Editing a nanobody against a Spirochaetaceae HPt domain protein

The target was an HPt domain-containing protein from Spirochaetaceae, possibly one domain of it: MNHYTQRFERFVARFSGHEEVVARMAGLFLQDAPRRLDEIDSGYRERDWERVITAAHSLVNIAGTMQAFEAAEQARKLEAAVRARAYAEIPQLSSCLQSDLQQALQVVHSYSEASV

The starting binder was a 120-residue nanobody: QVQLQESGGGSVQAGGSLRLSCVASGSVTSIDLMDWYRQAPGKQRELVAGISSSGNTEYGDFVKGRFTISRDNAKNTVYLQMDSLKPEDTAVYYCAAWISTGAGIIIAYWGHGTQVTVSS

In silico complex, binder last:
């Protein structure tokens, strides 16, 4: 069991009796996080740095809300790299972000399916 | 539009006490959770204590009854009383709040952090 799974389960338990709150947060995360990853990838390919910044900033907020602190930190670093015009760092930062975010997405997705 | 501001950090000798405060201001409709997290250099951010709008509390396992969280809902403020401090409590302490806006969206907001340093 990875660190995120345990952290997320403990977080969800704090909303016992208020599962609708978690469901709204989980729904946003599952819907928006993959879209923002796609926007980072396409924005980088098209050299649309404003789109990359906006998507990365969104991911900081979405991931942080869901306790995905590792993904949030990678998104923050990616946003900062674009603002600093350190474009050579972006492929590695995007790869780390995608890895961390996919772990969180899998855990949240499994939670949402079990709650149906 | 929402800002969290921590205060009360500082340096103290082992066995001493500190009281942290965090105020949420701006476009706040309601706050579901108010939490304290900490992060030491090279370590992962970890929950210290959290408190719900109904007063239910949660503590990190390392707290062992040494810290007490409380909140003042009218002031959108959370407090952390830290007693029996140890050198391993040295970290930046962050306030976080899960806040509902008027659109029904819930998102976490984070303060900038306040340094706590505990000397042997």
């Amino acid at each position: 069991m990875n660190h995120y799974t345990q952290r997320f389960e403990r977080f969800v338990a704090r909303f016992s009796g208020h599962e609708e709150v978690v469901a709204r947060m989980a729904g946003l995360f599952l819907q928006d996080a993959p879209r923002r990853l796609d926007e980072i990838d396409s924005g980088y390919r098209e050299r649309d740095w404003e789109r990359v910044i906006t998507a990365a900033h969104s991911l900081v907020n979405i991931a942080g809300t869901m306790q995905a602190f590792e993904a949030a930190e990678q998104a923050r670093k990616l946003e900062a790299a674009v603002r600093a015009r350190a474009y050579a760092e972006i492929p590695q930062l995007s790869s780390c972000l995608q890895s961390d975010l996919q772990q969180a997405l899998q855990v949240v997705h499994s939670y949402s399916e079990a709650s149906v | 539009q929402v800002q969290l501001q921590e205060s009360g950090g500082g340096s103290v000798q082992a066995g001493g006490s500190l009281r942290l405060s965090c105020v949420a201001s701006g476009s706040v409709t309601s706050i579901d959770l108010m939490d304290w997290y900490r992060q030491a250099p090279g370590k992962q951010r970890e929950l210290v204590a959290g408190i719900s709008s109904s007063g239910n509390t949660e503590y990190g396992d390392f707290v062992k009854g040494r810290f007490t969280i409380s909140r003042d809902n009218a002031k959108n403020t959370v407090y952390l009383q830290m007693d029996s401090l140890k050198p391993e409590d040295t970290a930046v302490y962050y306030c976080a709040a899960w806040i509902s806006t008027g659109a029904g969206i819930i998102i976490a907001y984070w303060g900038h952090g306040t340094q706590v340093t505990v000397s042997s």

The site was mostly helical. In the starting model, binder Leu33 and Trp98 lay against target Phe15 and Phe11, while binder Asp35 formed a salt bridge with target Arg14. The CDR3 loop reached target Val21, Met25 and Thr65, and framework residues met target Gln67, Phe69 and Glu70. Numbering runs sequentially along each chain rather than following an antibody scheme. Every structure and outcome here was computed by a prediction model, and none was measured in a laboratory.

The first design changed binder Ile106 to Thr in CDR3 and was predicted to bind better. Threonine kept isoleucine's packing against target Val21 and Met25, and the backbone of binder Gly104 gained a hydrogen bond to target Arg24. The smaller branched side chain may have let the loop settle differently. The edit was kept.

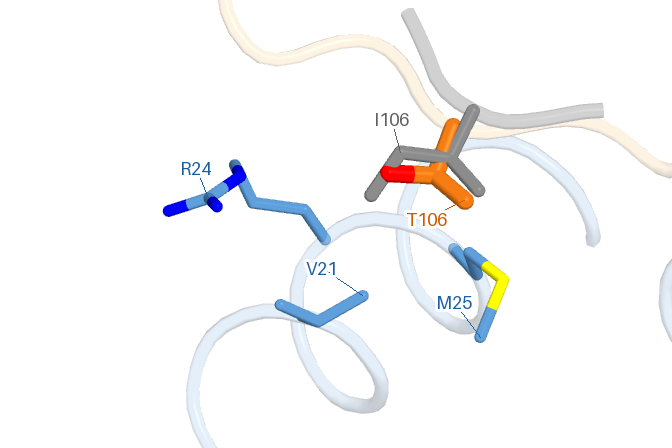
Ile106 to Thr beside target Val21, Arg24 and Met25, with the old side chain gray, the new one orange and target residues blue. Only one of the repeated predictions is pictured each time, with dashes for its possible hydrogen bonds; the text goes by what most predictions agree on, which may be fewer bonds.

Changing Gly104 to Thr in the same loop left predicted binding about level with the best design so far. The hydrogen bond to target Arg24 survived, as a bond made by the backbone can, and the added side chain found no new partner. Gly104 stayed.

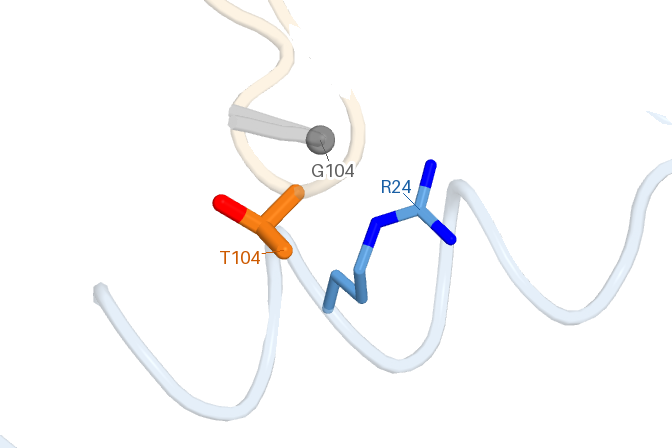
Gly104 to Thr beside target Arg24.

The next design combined Trp98 to Val, Gly104 to Tyr and Ile105 to Met, all in CDR3. It was expected to be a far weaker binder, and the model could not place it reliably. Trp98 had packed against target Phe11 and hydrogen-bonded to the backbone of target Thr65, while Ile105 had only grazed target Leu28. Valine lacks tryptophan's broad ring and side-chain donor, a plausible cause, though any of the edits could have contributed. All were dropped.

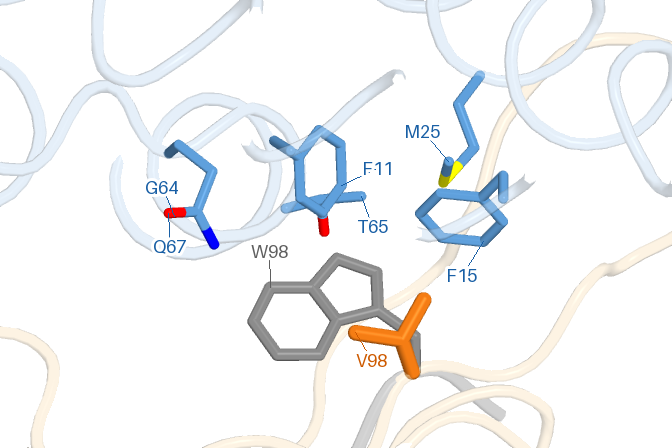
Trp98 to Val, laid onto the earlier pose, near target Phe11, Phe15, Met25, Gly64, Thr65 and Gln67.

With Leu33 to Pro in CDR1, the modelled interaction became much weaker. Leucine had rested against target Phe11, Arg14 and Phe15, and no dependable pose remained without it. Proline has less reach and constrains the backbone, so it probably suited neither this aromatic patch nor the loop. Leucine was retained.

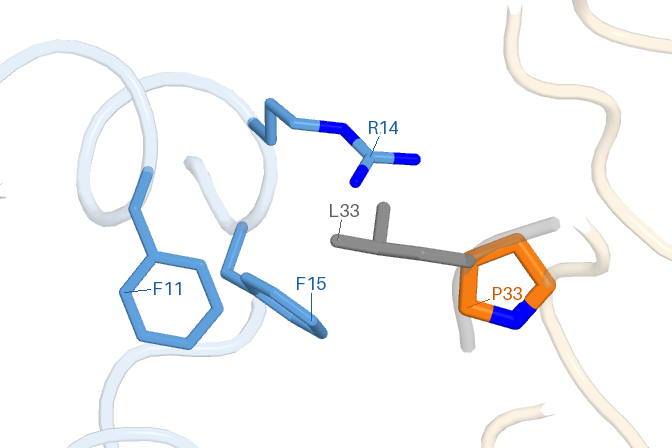
Leu33 to Pro beside target Phe11, Arg14 and Phe15.

Leu33 to Ile, Ser52 to Asp in CDR2 and Ala108 to Val in CDR3 were together predicted to diminish binding sharply. The pose was too uncertain to read. Ser52 had scarcely met target Arg14, but Ala108 had packed against target Thr65 and bonded to it through its own backbone. Branching close to the backbone at 33 or 108 might have caused crowding, although the effects could not be separated. The set was discarded.

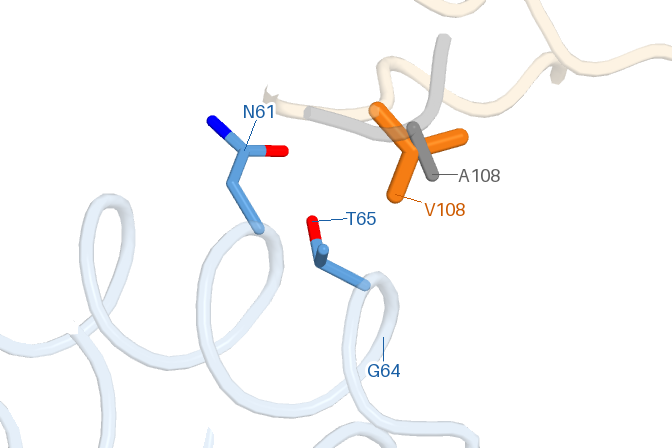
Ala108 to Val near target Asn61, Gly64 and Thr65.

Ile51 to Phe in CDR2 gave a design that was superior by the score. Both side chains made only marginal contact with target Arg14, so the contacts did not explain the gain. Phe51 joined Thr106 in the best design so far.

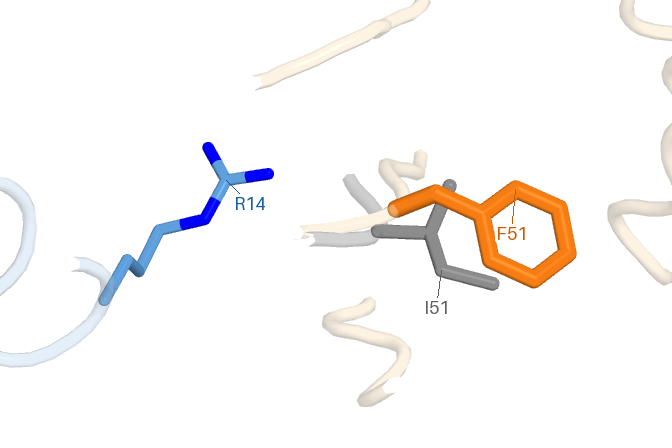
Ile51 to Phe near target Arg14.

A design carrying Leu33 to Ile and Asp35 to Val in CDR1, plus Gly50 to Ala in CDR2, was predicted to bind far worse. It had no trustworthy pose. Gly50 had only brushed target Arg14, whereas Asp35 had paired with its positive charge, which valine cannot do. Losing that salt bridge was a reasonable suspect, but so was Ile33, present in the earlier poor combination too. None was adopted.

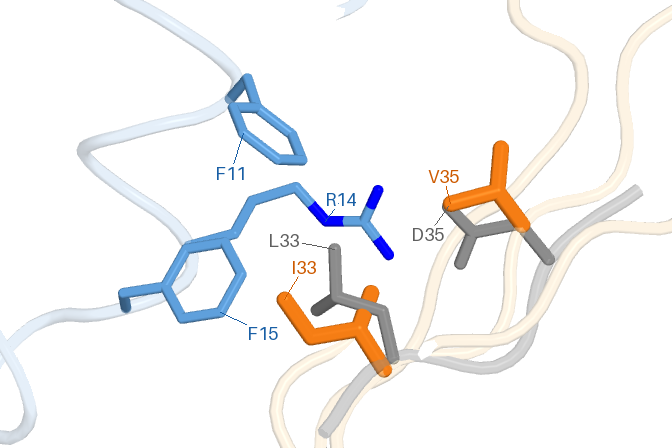
Leu33 to Ile and Asp35 to Val, laid onto the earlier pose, near target Phe11, Arg14 and Phe15.

Val28 to Ile in CDR1, with Ser100 to Thr and Ile107 to Thr in CDR3, was predicted to boost binding. Positions 28 and 100 made no steady target contact before or after. At 107, a glancing touch on target Thr65 became a hydrogen bond, consistent with threonine's added hydroxyl. Elsewhere, binder Asp32 gained a hydrogen bond to target His18, and binder Ser52 and Ser53 engaged target Arg14 through packing and a backbone hydrogen bond, respectively. Binder Glu58 lost a salt bridge to target Arg10. No single edit could be credited, and all three were carried forward.

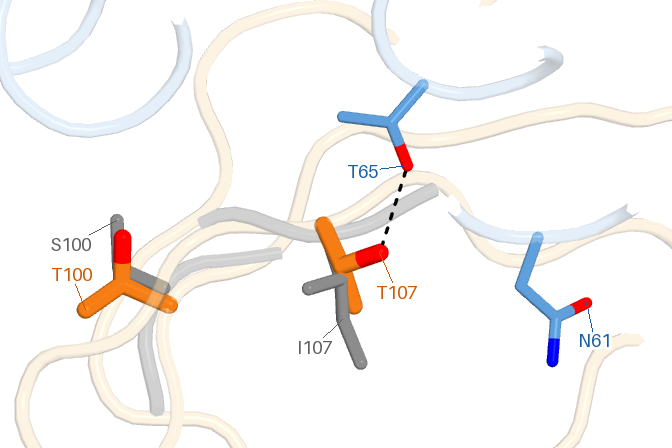
Ile107 to Thr and Ser100 to Thr, shown with target Asn61 and Thr65.

Combining Asp32 to Pro and Leu33 to His in CDR1 with Thr107 to Asn made the modelled interaction far weaker. The binder could no longer be positioned with confidence. The edits had removed Asp32's hydrogen-bonding group near target His18, put a polar ring against target Phe11 and Phe15, and replaced the hydroxyl bonded to target Thr65. Any of these might have mattered, and the design was set aside.

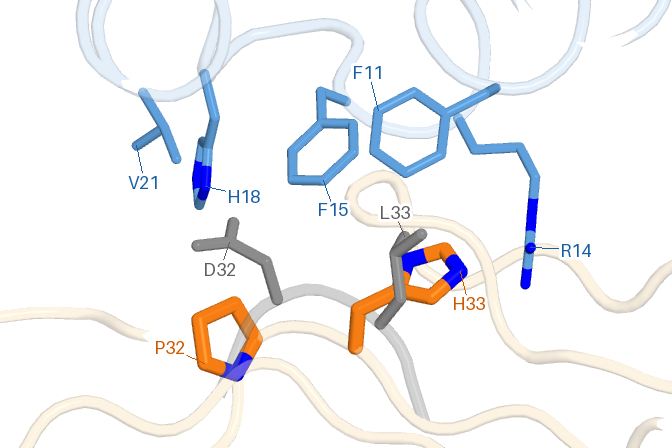
Leu33 to His and Asp32 to Pro, laid onto the earlier pose, near target Phe11, Arg14, Phe15, His18 and Val21.

Ala108 to Trp, made alone, was expected to yield a much weaker binder. Alanine had sat against target Thr65, close enough for a backbone hydrogen bond, while tryptophan gave no reliable pose. There was probably too little room for so large a ring. Alanine stayed.

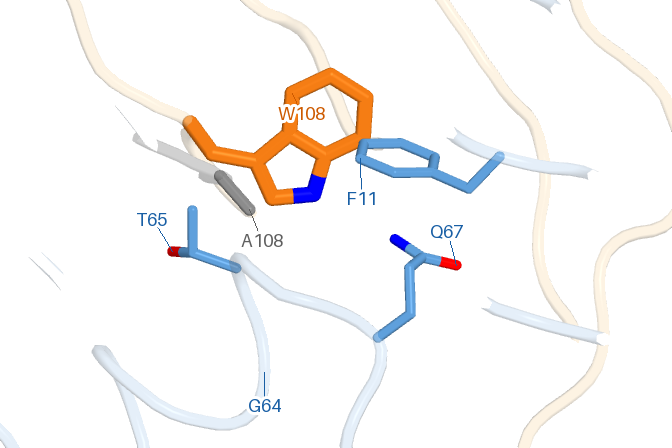
Ala108 to Trp near target Phe11, Gly64, Thr65 and Gln67.

The design with Glu58 to Tyr in CDR2 was greatly inferior by the score. Glutamate had both packed against target Arg14 and formed a salt bridge with it, and neutral tyrosine kept only the packing. Binder Gln44 gained a hydrogen bond to target Glu70, but binder Asp32 lost target Phe15 and His18, and Trp98 also slipped off Phe15. The charge pair may have helped hold this side of the interface together, and Glu58 was kept.

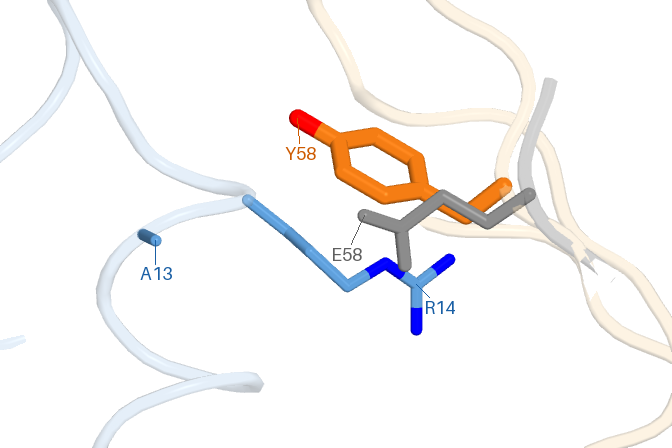
Glu58 to Tyr near target Ala13 and Arg14.

After Ala108 to Thr, the nanobody was predicted to bind much worse. Threonine hydrogen-bonded to target Thr65, but alanine's backbone bond and packing there disappeared. Binder Asp32 lost target Phe15 and His18, and binder Arg45 lost target Phe69. As with tryptophan, extra bulk may have displaced the binder, even though this side chain found a polar partner. The edit was dropped.

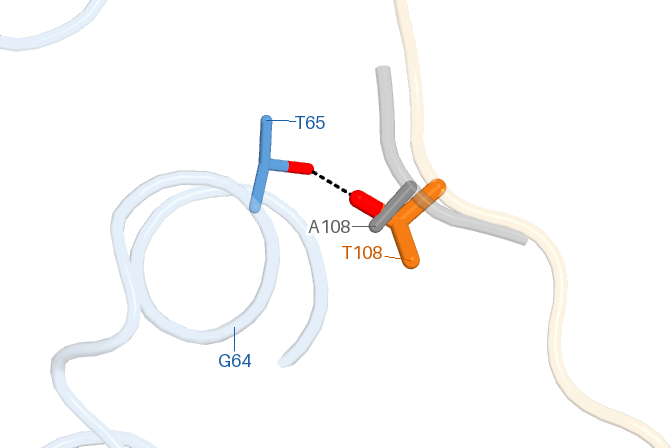
Ala108 to Thr beside target Gly64 and Thr65.

Asp32 to Glu made essentially no difference to predicted binding. The longer side chain still packed against target Phe15 and now reached target Val21, but gave up the hydrogen bond to target His18. Binder Trp98 also lost its packing with target Phe15 and Met25. Gains and losses may have offset each other, and Asp32 remained.

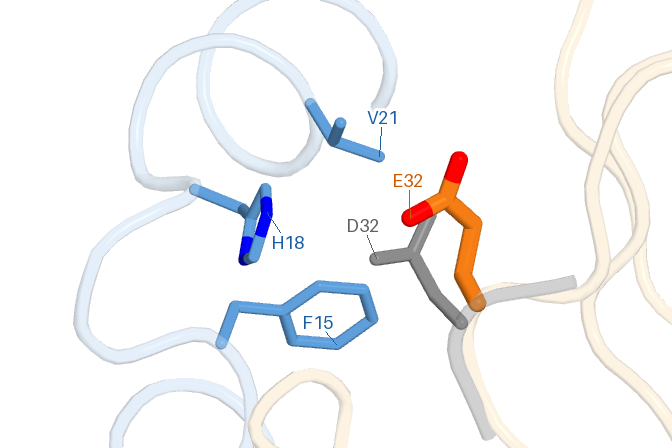
Asp32 to Glu near target Phe15, His18 and Val21.

Ser53 to Leu in CDR2 was predicted to diminish binding. Leucine preserved the backbone-to-backbone bond with target Arg14 and the packing against target Phe15 and His18, but could not replace the bond from serine's hydroxyl to the Arg14 backbone. Binder Ile105 gained packing with target Leu28, while Asp32 lost Phe15 and His18, and Trp98 lost Phe15. A small polar residue seemed the better fit, so serine stayed.

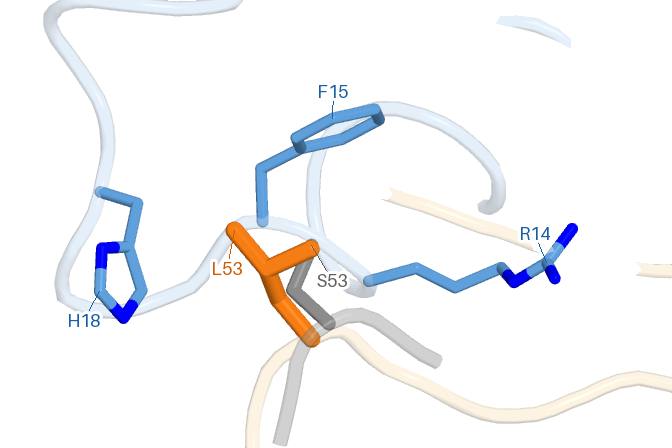
Ser53 to Leu beside target Arg14, Phe15 and His18.

The modelled interaction weakened with Gly104 to Ala. The backbone hydrogen bond to target Arg24 gave way to a faint contact, which may account for the decline. Side-chain size alone was an unlikely explanation, since the larger threonine had kept that bond in an earlier design. Glycine was retained.

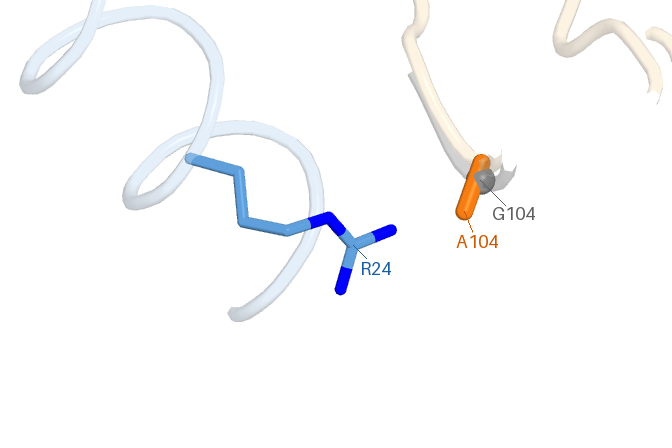
Gly104 to Ala near target Arg24.

Trp98 to Phe was expected to make a far weaker binder. Tryptophan had spanned target Phe11, Phe15 and Met25 while hydrogen-bonding to the backbone of target Thr65. Phenylalanine packed only against Phe11 and Thr65, and had no side-chain donor. Although binder Ile105 gained target Leu28, binder Leu33 lost Phe11, and Asp32 lost Phe15 and His18. An aromatic ring alone was apparently not enough, and the edit was rejected.

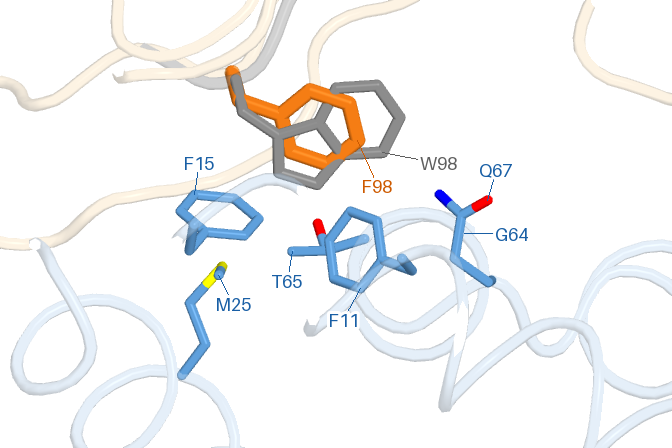
Trp98 to Phe near target Phe11, Phe15, Met25, Gly64, Thr65 and Gln67.

The best design overall carried Val28 to Ile, Ile51 to Phe, Ser100 to Thr, Ile106 to Thr and Ile107 to Thr. It had a confidently modelled interface and was predicted to bind far better than the start. Its sequence was: QVQLQESGGGSVQAGGSLRLSCVASGSITSIDLMDWYRQAPGKQRELVAGFSSSGNTEYGDFVKGRFTISRDNAKNTVYLQMDSLKPEDTAVYYCAAWITTGAGITTAYWGHGTQVTVSS

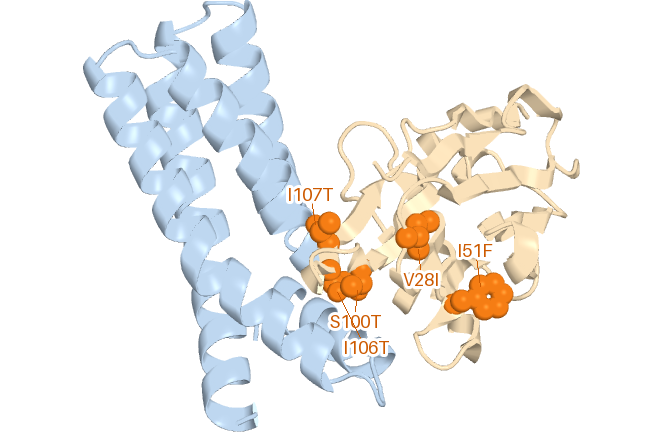
The final complex, with the target pale blue, the binder pale orange and side chains that differ from the start as orange spheres.

Against this target, the predictions favor covering Phe11 and Phe15 with leucine at binder position 33 and tryptophan at 98, which also reaches target Met25 and the Thr65 backbone. Around target Arg14, they favor acidic residues at binder 58 and probably 35, with a small hydrogen-bonding serine at 53. Target Thr65 appears to want a small alanine at binder 108, and threonine at 107 offers it a further hydrogen bond. Threonine at 106 suits target Val21 and Met25, with the backbone at 104 bonded to target Arg24, and Phe51 is favored for unclear reasons. Either acidic residue serves at 32, while framework contacts with target Gln67, Phe69 and Glu70 were never edited directly. The predictions argue most strongly against enlarging Ala108, shrinking Trp98, putting proline at 33 or trading Glu58's charge for an aromatic ring.